# An antibody against a phage BON domain-containing protein

A tyrosine projects from a helix of the target, the BON domain-containing protein of Tevenvirinae, and meets both chains of the starting antibody Fv. An arginine lies one turn away. All structures and binding effects described here are computed estimates that only experiments could confirm.

Target: MSIANELIKVLNEAKVNQLEVNLQEVSDGIKVTISGDYAGATERVCDSLEEVVSCIKRDIYAYGII

Starting Fv: VH: QVQLQESGGDLVKPGGSLRLSCAASGFTFSDAIMNWVRQAPGKGLEWLSSIIPYHGRTNYADSVKGRFTISRDNAKNSLYLQMNSLRAEDTAVYYCARDLPHRFSALDLEYWGQGTLVTVSS VL: QSALTQPPSASGSPGQSVTISCTGTSSDVEGLHFASWYQQHPGKAPKLMIYEKSKRPSGVPDRFSGSKSGNTASLTVSGLQAEDEADYFCSSTTFDLKLVFGGGTKLTVL

Structure prediction before any mutation:
């Protein structure tokens, strides 16, 4: 599965788990903001799409409702 | 200020059981991801288990899955590790540790207790 | 047989810099995106020195720095001091929130 397809999959899973994910291209990478009722709001800059997928998966595991 | 204090380490025979406790203070315990980590004498660190707030979700290292059970009592600000079917290789100092309080999705163990020694020997 | 490989030892003289590597081994490479580093003096609990690539917790001096390139994380200790003699462990978190430690590096200050 391509990294783009994996990203779409984890974004859909985050939404099912009531987590809002915002991705923003910035000068030194991809800024990922993840928020929800349980997780609060977290923010980090990732160097790659693989890192983005990784942090979304971990937040789903930690703070997802399912 | 954050404090974590383990207790319950003892000498036990193989096949025995032991329950470790960790008393926590100085933070909102019910919001924290709590962890157990052990270190055999002269060896490295081995993460054993975590318990995630809100869902009661737990994780275990393969080496202890099925034998050890992590639990928490938020009313007592206490973390527990029930250890069953103990083996000689479980001999170690056992630490409780708290994840960074304003961190996302990674386990970064900022605060550690002093450790409690468990010796499993005939 | 940790999924994270560190050299067993490293050394340097006072005032010099030493770099300790941590390389992810095969199948679980996705757990290597955010390495962390712990310092442990004999008889003491580990202390978190670096997390999330290169961030330092409050109270950790800036002569400790972290970086990551591909599947290798590095801890650099500059201006080496006698009290830096300790064991150093890298760690990484899996997708399902399991923590993996490297085997450790004993840093000796000559």
């Amino acid at each position: 599965m391509s990294i783009a397809n994996e990203l779409i999959k984890v974004l859909n899973e985050a939404k099912v788990n009531q987590l809002e994910v915002n991705l923003q291209e910035v000068s030194d990478g991809i800024k990922v903001t993840i928020s929800g009722d349980y997780a609060g709001a977290t923010e980090r800059v990732c160097d790659s799409l693989e890192e983005v997928v990784s942090c979304i998966k971990r937040d789903i595991y930690a703070y997802g409702i399912i | 200020q954050v404090q974590l204090q383990e207790s319950g380490g003892d000498l036990v025979k193989p096949g025995g059981s032991l329950r470790l406790s960790c008393a926590a203070s100085g933070f909102t315990f019910s919001d924290a991801i709590m962890n157990w980590v052990r270190q055999a004498p002269g060896k490295g660190l081995e993460w054993l288990s975590s318990i995630i707030p809100y869902h009661g979700r737990t994780n275990y290292a393969d080496s202890v899955k099925g034998r050890f059970t992590i639990s928490r009592d938020n009313a007592k600000n206490s973390l527990y590790l029930q250890m069953n079917s103990l083996r000689a290789e479980d001999t170690a100092v056992y630490y409780c540790a708290r994840d960074l309080p304003h961190r996302f999705s990674a386990l970064d163990l900022e605060y550690w207790g002093q450790g409690t020694l468990v010796t499993v020997s005939s | 047989q940790s999924a994270l490989t560190q050299p067993p030892s490293a050394s340097g003289s006072p005032g010099q810099s030493v770099t300790i590597s941590c390389t992810g081994t095969s199948s679980d490479v996705e757990g290597l995106h955010f390495a962390s580093w712990y310092q442990q003096h004999p008889g003491k609990a580990p202390k978190l020195m670096i997390y999330e690539k290169s961030k330092r917790p409050s109270g950790v001096p800036d002569r400790f720095s972290g970086s990551k390139s591909g599947n290798t994380a590095s801890l650099t200790v500059s201006g080496l001091q006698a009290e830096d003699e300790a064991d150093y462990f890298c760690s990484s978190t899996t997708f399902d929130l399991k923590l993996v430690f490297g085997g450790g590096t004993k840093l000796t200050v000559l």

Numbering is sequential along each chain. Antibody residues are marked heavy or light, and unmarked residues belong to the target. Each variant is built on and compared with the template, the best design so far.

## The loops around Arg58 and Tyr61

Q: Heavy Tyr54 rests on Tyr38, heavy Ser105 contacts Arg58 and hydrogen-bonds to Asp59, and light Phe95 covers Ser54 and Lys57. What happens with heavy Tyr54 to Phe, heavy Ser105 to Gly and light Phe95 to Trp?

A: Predicted binding is about unchanged, and the template stays. Heavy Phe54 also reaches Tyr63, heavy Gly105 keeps only the backbone bond to Asp59, and light Trp95 moves to Tyr61. Gains and losses may cancel.

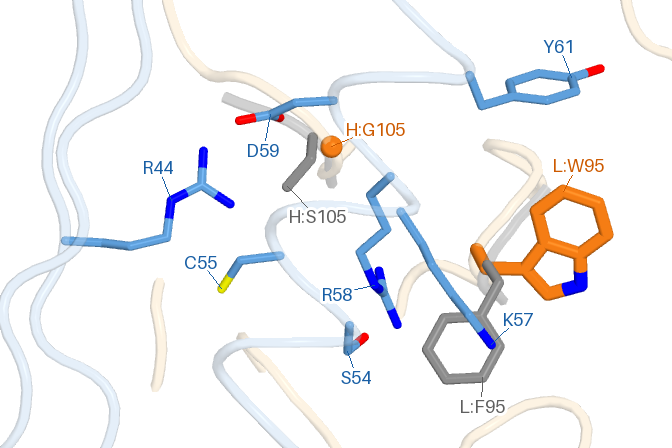
Heavy Ser105 to Gly and light Phe95 to Trp near Arg58, Asp59 and Tyr61, with old side chains gray, new ones orange and target residues blue. Only one of the repeated predictions is pictured each time, with dashes for its possible hydrogen bonds; the text follows the consensus of the predictions, so the two can differ.

Q: Heavy Arg103 grazes Thr42 and Tyr63, heavy Phe104 lies against Thr42 and Arg44, and light Lys53 forms salt bridges with Asp47 and Glu51. What about heavy Arg103 to Ile, heavy Phe104 to Val and light Lys53 to Trp?

A: The variant ranks lower. The new side chains only skim the target. Losing the charge that complements the acidic patch may hurt, as may the lost packing.

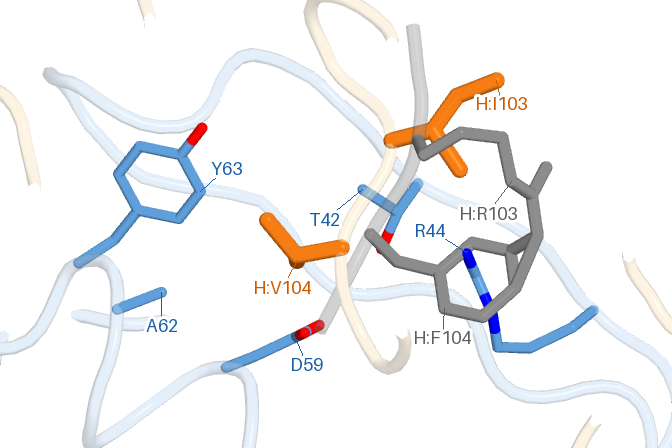
Heavy Phe104 to Val and heavy Arg103 to Ile beside Thr42, Arg44 and Tyr63.

Q: Heavy Arg57 leans on Tyr61 and hydrogen-bonds to the backbones of Tyr61 and Ile66. How does heavy Arg57 to Asn fare?

A: It ranks about level and is not kept. Asparagine hardly reaches Tyr61, which suggests that the arginine's contacts add little net benefit in this pose.

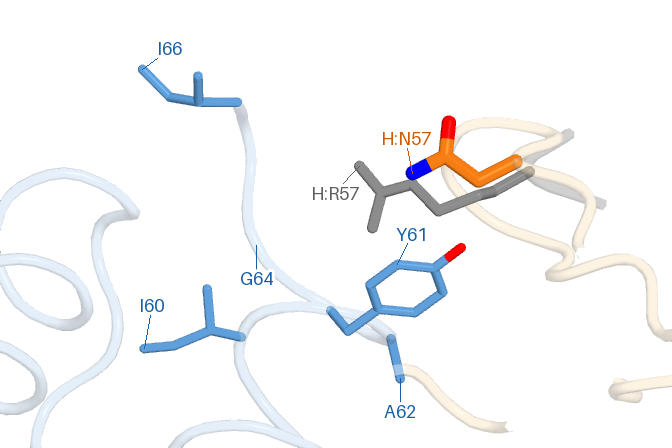
Heavy Arg57 to Asn near Tyr61 and Ile66.

Q: Heavy His55 contacts Tyr38, Tyr63 and the Gly64 backbone, heavy Ser105 bonds to Asp59, and light Phe34 covers Arg44, Glu51 and Cys55. What follows from heavy His55 to Asn, heavy Ser105 to Asp and light Phe34 to Tyr?

A: Predicted binding is reduced. The modelled complex is too uncertain for contacts to be read, so repulsion between heavy Asp105 and the target's Asp59 is only a guess.

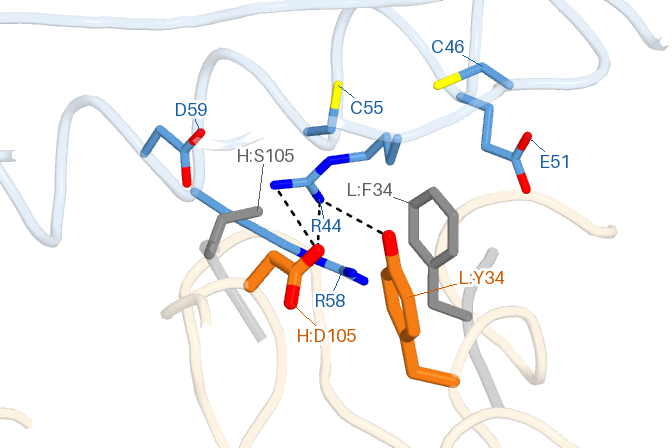
Heavy Ser105 to Asp and light Phe34 to Tyr with Arg44, Cys55 and Asp59.

Q: Heavy Tyr54 and heavy His55 both lie on Tyr38, while heavy Leu107 has no consistent partner. What do heavy Tyr54 to Arg, heavy His55 to Asn and heavy Leu107 to Phe do?

A: This variant ranks higher and becomes the template. In a shifted pose, heavy Arg54 forms a salt bridge with Asp37 and bonds to the Tyr63 backbone, heavy Asn55 bonds to the Tyr61 and Gly64 backbones, and heavy Phe107 meets Arg58 and Tyr61. Hydrogen-bond donors plausibly suit the exposed backbone, and a ring suits the helix's flat side chains, but no substitution is isolated.

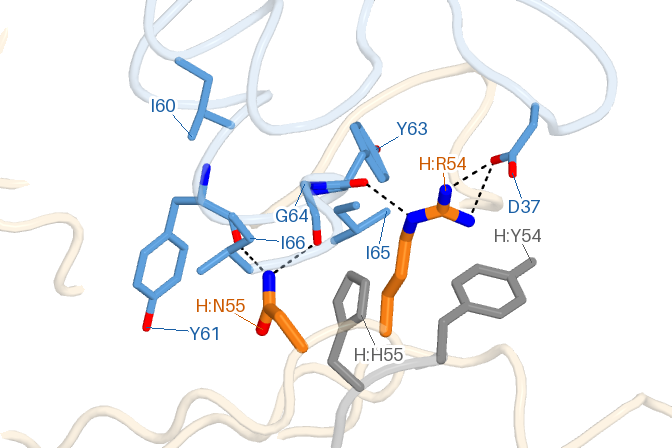
Heavy His55 to Asn and heavy Tyr54 to Arg near Asp37, Tyr61, Tyr63 and Gly64.

## The helix face and its edges

Q: Heavy Ala106 brushes Arg58, Ala62 and Tyr63. What is the effect of heavy Ala106 to Trp?

A: It ranks lower. Tryptophan only grazes Arg58, and light Lys55 loses its bond to the Glu43 backbone. The large ring probably cannot seat itself in these surroundings.

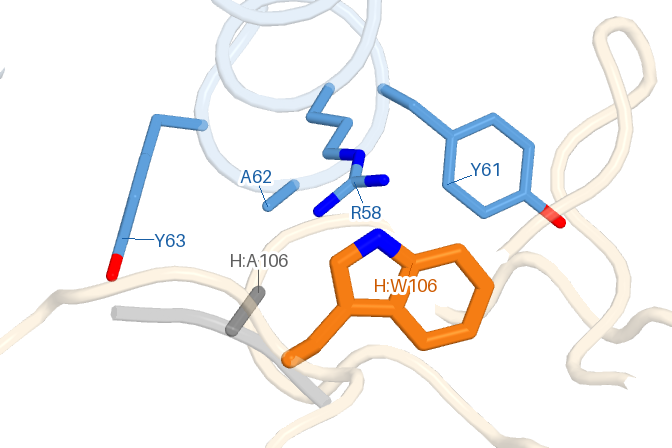
Heavy Ala106 to Trp beside Arg58, Ala62 and Tyr63.

Q: Heavy Ile52 sits on Tyr61 and Ala62, heavy Thr58 skims Tyr61, and light Thr93 hydrogen-bonds to Arg58. What comes of heavy Ile52 to Leu, heavy Thr58 to Glu and light Thr93 to Val?

A: Together they reduce predicted binding. Heavy Leu52 keeps only Tyr61, heavy Glu58 finds no partner, and neighbouring backbone bonds rearrange. Light Val93 has no hydroxyl to offer Arg58, a likely part of the cost.

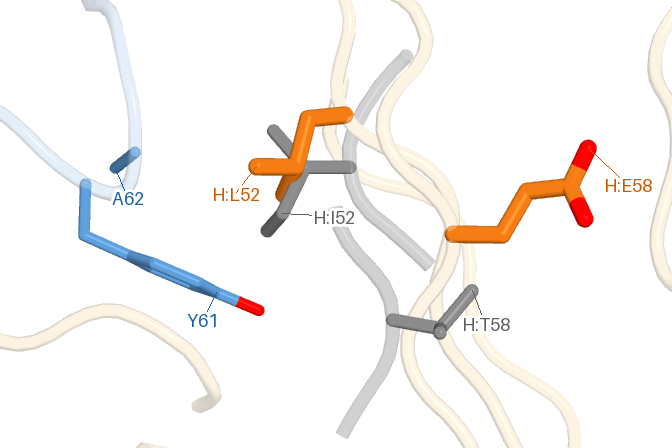
Heavy Ile52 to Leu and heavy Thr58 to Glu near Tyr61 and Ala62.

Q: Heavy Ile52 contacts Tyr61 and Ala62, heavy Phe104 now just brushes Thr42, and light Phe34 spans Arg44, Ser54, Cys55 and Arg58. What about heavy Ile52 to Leu, heavy Phe104 to Gly and light Phe34 to Tyr?

A: The result ranks lower. Heavy Leu52 keeps both partners, heavy Gly104 bonds to Arg44, and light Tyr34 bonds to the Cys55 backbone. However, heavy Asn55 and heavy Arg57 lose some bonds to the target backbone, perhaps outweighing those gains.

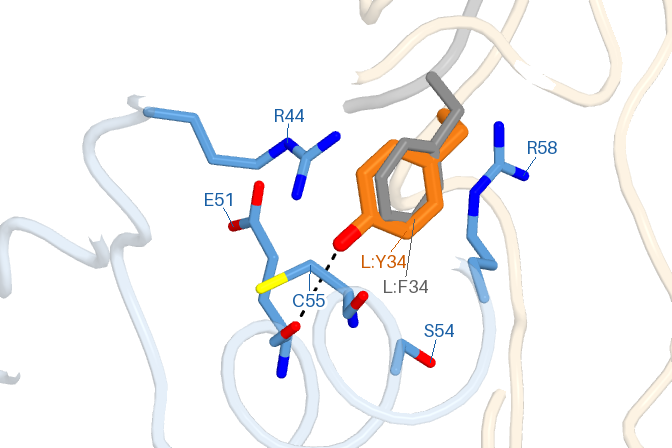
Light Phe34 to Tyr among Arg44, Cys55 and Arg58.

Q: Heavy His102 engages Tyr38, Ala39 and Tyr63, heavy Ala106 skims the helix, and light Thr93 bonds to Arg58. How do heavy His102 to Lys, heavy Ala106 to Trp and light Thr93 to Ala fare?

A: Predicted binding is reduced. Heavy Trp106 reaches Arg58 and Tyr61, but heavy Phe107 loses them, so the rings may be competing. Heavy Lys102 and light Ala93 also lack their predecessors' hydrogen bonds.

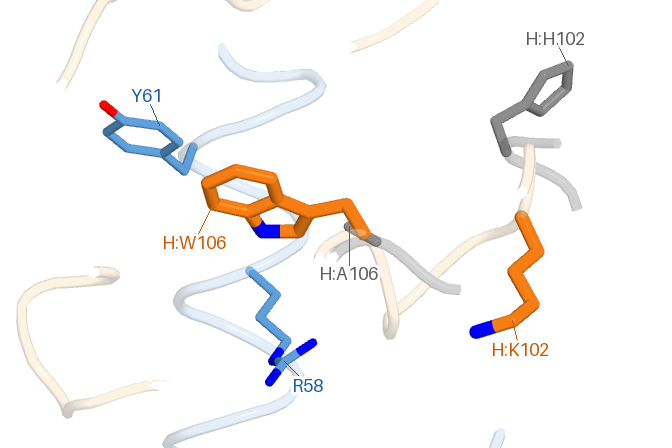
Heavy Ala106 to Trp and heavy His102 to Lys with Arg58 and Tyr61, the old binder laid onto the new pose.

Q: Heavy Ser105 now makes only glancing contact with Tyr63. What does heavy Ser105 to Thr do?

A: The variant ranks lower. Threonine brushes Arg44 and Arg58, and light Lys55 lets go of Glu43. Branching might strain the loop, but the contacts give no clear explanation.

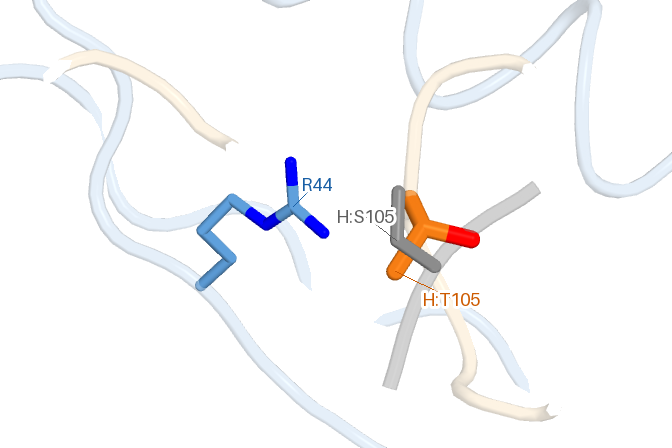
Heavy Ser105 to Thr near Arg44, the old binder laid onto the new pose.

Q: Heavy Ile52 still rests on Tyr61 and Ala62. What happens with heavy Ile52 to Ser?

A: Predicted binding is improved, making this the template. Serine keeps Tyr61, heavy Ile33 gains Tyr61 and Ala62, and the heavy Ser50 backbone bonds to Tyr61, although heavy Asn55 and heavy Arg57 lose bonds to the helix backbone. A smaller side chain probably lets the helix settle against neighbouring residues.

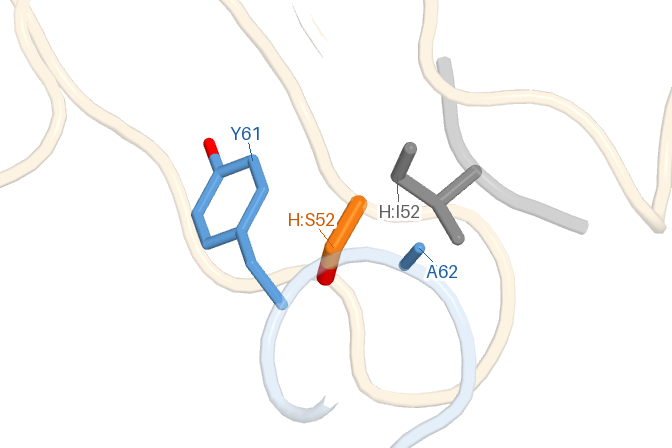
Heavy Ile52 to Ser beside Tyr61 and Ala62.

## The light chain and CDR-H3 around Arg58

Q: Heavy Asn59 grazes Tyr61, light Phe34 covers Arg44, Ser54, Cys55 and Arg58, and light Leu97 lies against Lys57, Arg58 and Tyr61. What follows from heavy Asn59 to Gly, light Phe34 to Arg and light Leu97 to Asp?

A: This variant ranks far lower. Heavy Gly59 still grazes Tyr61, but light Arg34 holds only Ser54, light Asp97 scarcely reaches Lys57, and light Thr93 loses its Arg58 bond. Despite its charges, this surface seems to favor nonpolar partners, which can lie along the stems of lysine and arginine.

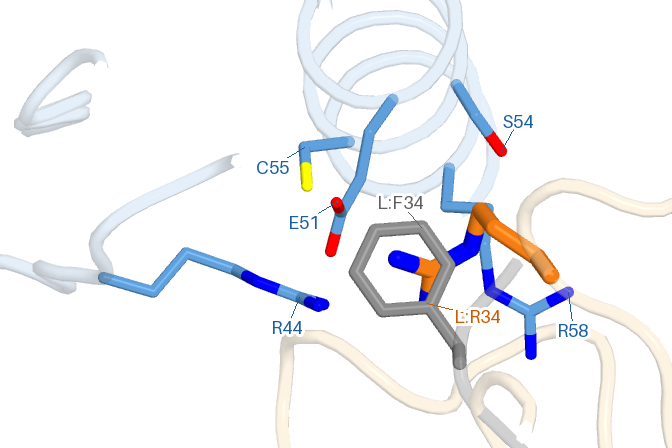
Light Phe34 to Arg near Arg44, Ser54, Cys55 and Arg58.

Q: Heavy Asp99 and light Thr94 have no lasting target contact, while the heavy Ala106 backbone bonds to Arg58. What comes of heavy Asp99 to Gly, heavy Ala106 to Trp and light Thr94 to Asp?

A: The combination ranks higher and becomes the template. Heavy Trp106 spreads over Arg58, Asp59, Ala62 and Tyr63, while the other new residues stay off the target. Heavy Arg54 trades Asp37 for Tyr38. Since tryptophan alone ranks lower on an earlier template, its fit probably depends on context: heavy Gly99 may give it room, though light Asp94 or the inherited heavy Ser52 could also matter.

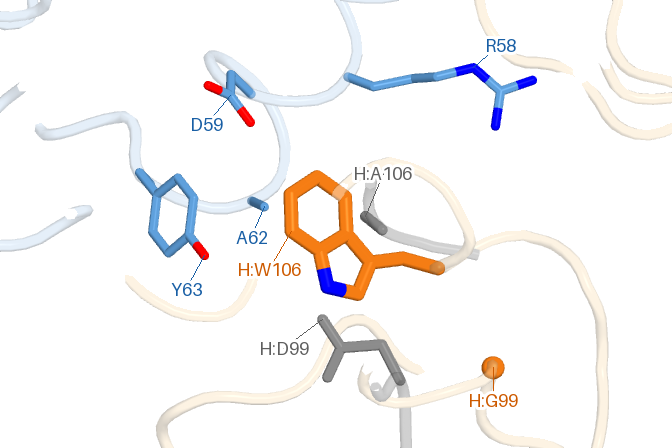
Heavy Ala106 to Trp and heavy Asp99 to Gly with Arg58, Asp59, Ala62 and Tyr63.

Q: Heavy Phe104 now contacts Ile34, Thr42, Arg44, Cys55, Arg58 and Asp59, and its backbone bonds to Arg58. How does heavy Phe104 to Pro fare?

A: Predicted binding is essentially unchanged, so phenylalanine stays. Proline keeps only the backbone bond, while heavy Arg103 gains one to the Ile34 backbone. That bond or a stiffer loop may offset the lost packing.

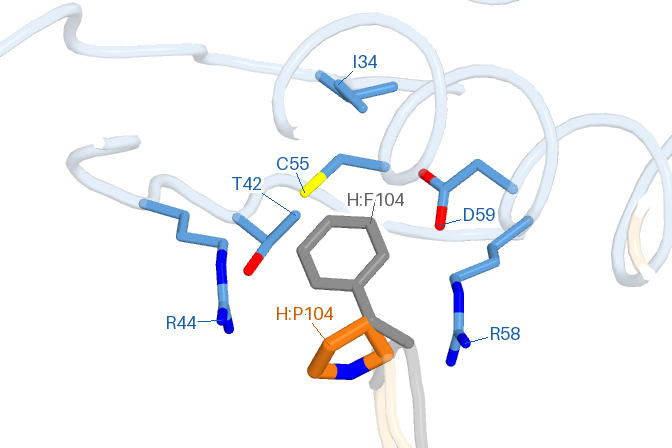
Heavy Phe104 to Pro among Ile34, Arg44, Cys55 and Arg58.

Q: Heavy Ile51 skims Tyr61, heavy Arg103 pairs with Asp59 and bonds to the Ala39 and Gly40 backbones, and heavy Phe104 lies between strands and helix. What about heavy Ile51 to Val, heavy Arg103 to Gly and heavy Phe104 to Trp?

A: It ranks lower. Heavy Val51 changes little and heavy Trp104 adds contacts, but heavy Gly103 gives up the arginine's polar network, and heavy Trp106 slips off Arg58 and Asp59. These losses probably dominate.

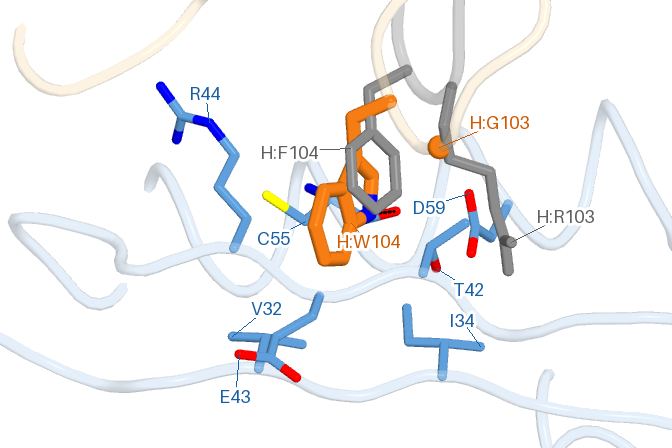
Heavy Phe104 to Trp and heavy Arg103 to Gly near Thr42, Arg44 and Asp59.

Q: Light Leu97 sits against Lys57, Arg58 and Tyr61. What does light Leu97 to Gly do?

A: Predicted binding is sharply reduced. Glycine makes no stable contact, and heavy Phe107 also loses Arg58. The leucine appears both to cover the helix and to support the adjacent heavy-chain packing.

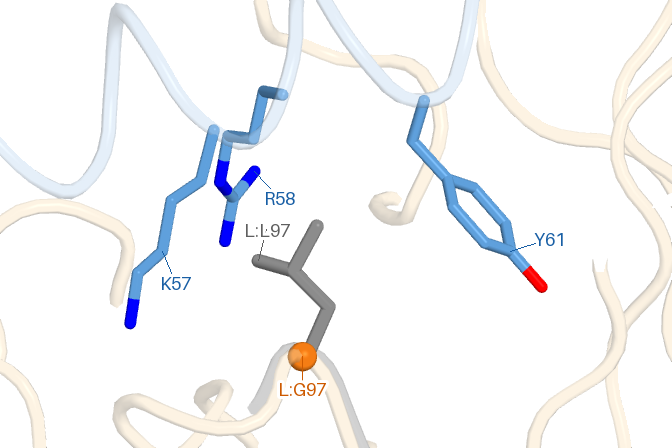
Light Leu97 to Gly beside Lys57, Arg58 and Tyr61.

## CDR-H2 and the target's tail

Q: Heavy Asn55 bonds to the Gly64 and Ile66 backbones, heavy Arg57 pairs with Glu13 and bonds to Ile66, and heavy Trp106 covers the helix. What happens with heavy Asn55 to His, heavy Arg57 to Ile and heavy Trp106 to Pro?

A: The variant ranks lower. Heavy His55 still holds the tail, heavy Ile57 contacts Tyr61 but forms no salt bridge, and heavy Pro106 merely grazes Arg58. Losing the broad ring is a plausible cause, though it is not isolated.

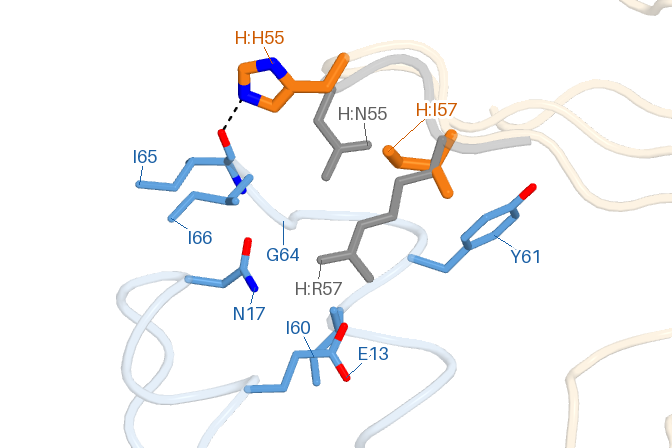
Heavy Asn55 to His and heavy Arg57 to Ile near Glu13, Tyr61, Ile65 and Ile66.

## The whole interface

The best design ranks far higher than the start. It carries heavy Ile52 to Ser, heavy Tyr54 to Arg, heavy His55 to Asn, heavy Asp99 to Gly, heavy Ala106 to Trp, heavy Leu107 to Phe and light Thr94 to Asp.

Final Fv: VH: QVQLQESGGDLVKPGGSLRLSCAASGFTFSDAIMNWVRQAPGKGLEWLSSISPRNGRTNYADSVKGRFTISRDNAKNSLYLQMNSLRAEDTAVYYCARGLPHRFSWFDLEYWGQGTLVTVSS VL: QSALTQPPSASGSPGQSVTISCTGTSSDVEGLHFASWYQQHPGKAPKLMIYEKSKRPSGVPDRFSGSKSGNTASLTVSGLQAEDEADYFCSSTDFDLKLVFGGGTKLTVL

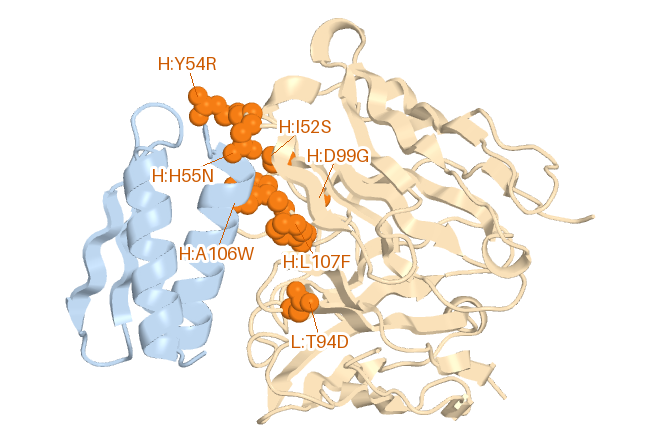
The final complex, with the target pale blue, the binder pale orange and side chains that differ from the start as orange spheres.

The predictions favor nonpolar cover over Arg58 and Tyr61. The clearest evidence supports leucine at light 97 and a small serine at heavy 52. Combined substitutions also point to phenylalanine at light 34 and heavy 107, a hydroxyl at light 93, and tryptophan at heavy 106 when accompanied by heavy Gly99 and light Asp94.

Around that core, they favor hydrogen-bond donors for exposed target backbone: heavy Arg54, heavy Asn55 and heavy Arg103, which also pairs with Asp59. Light Lys53 complements Asp47. They disfavor stripping or charging the light chain's nonpolar contacts, threonine at heavy 105, and added bulk that the surrounding loop cannot seat.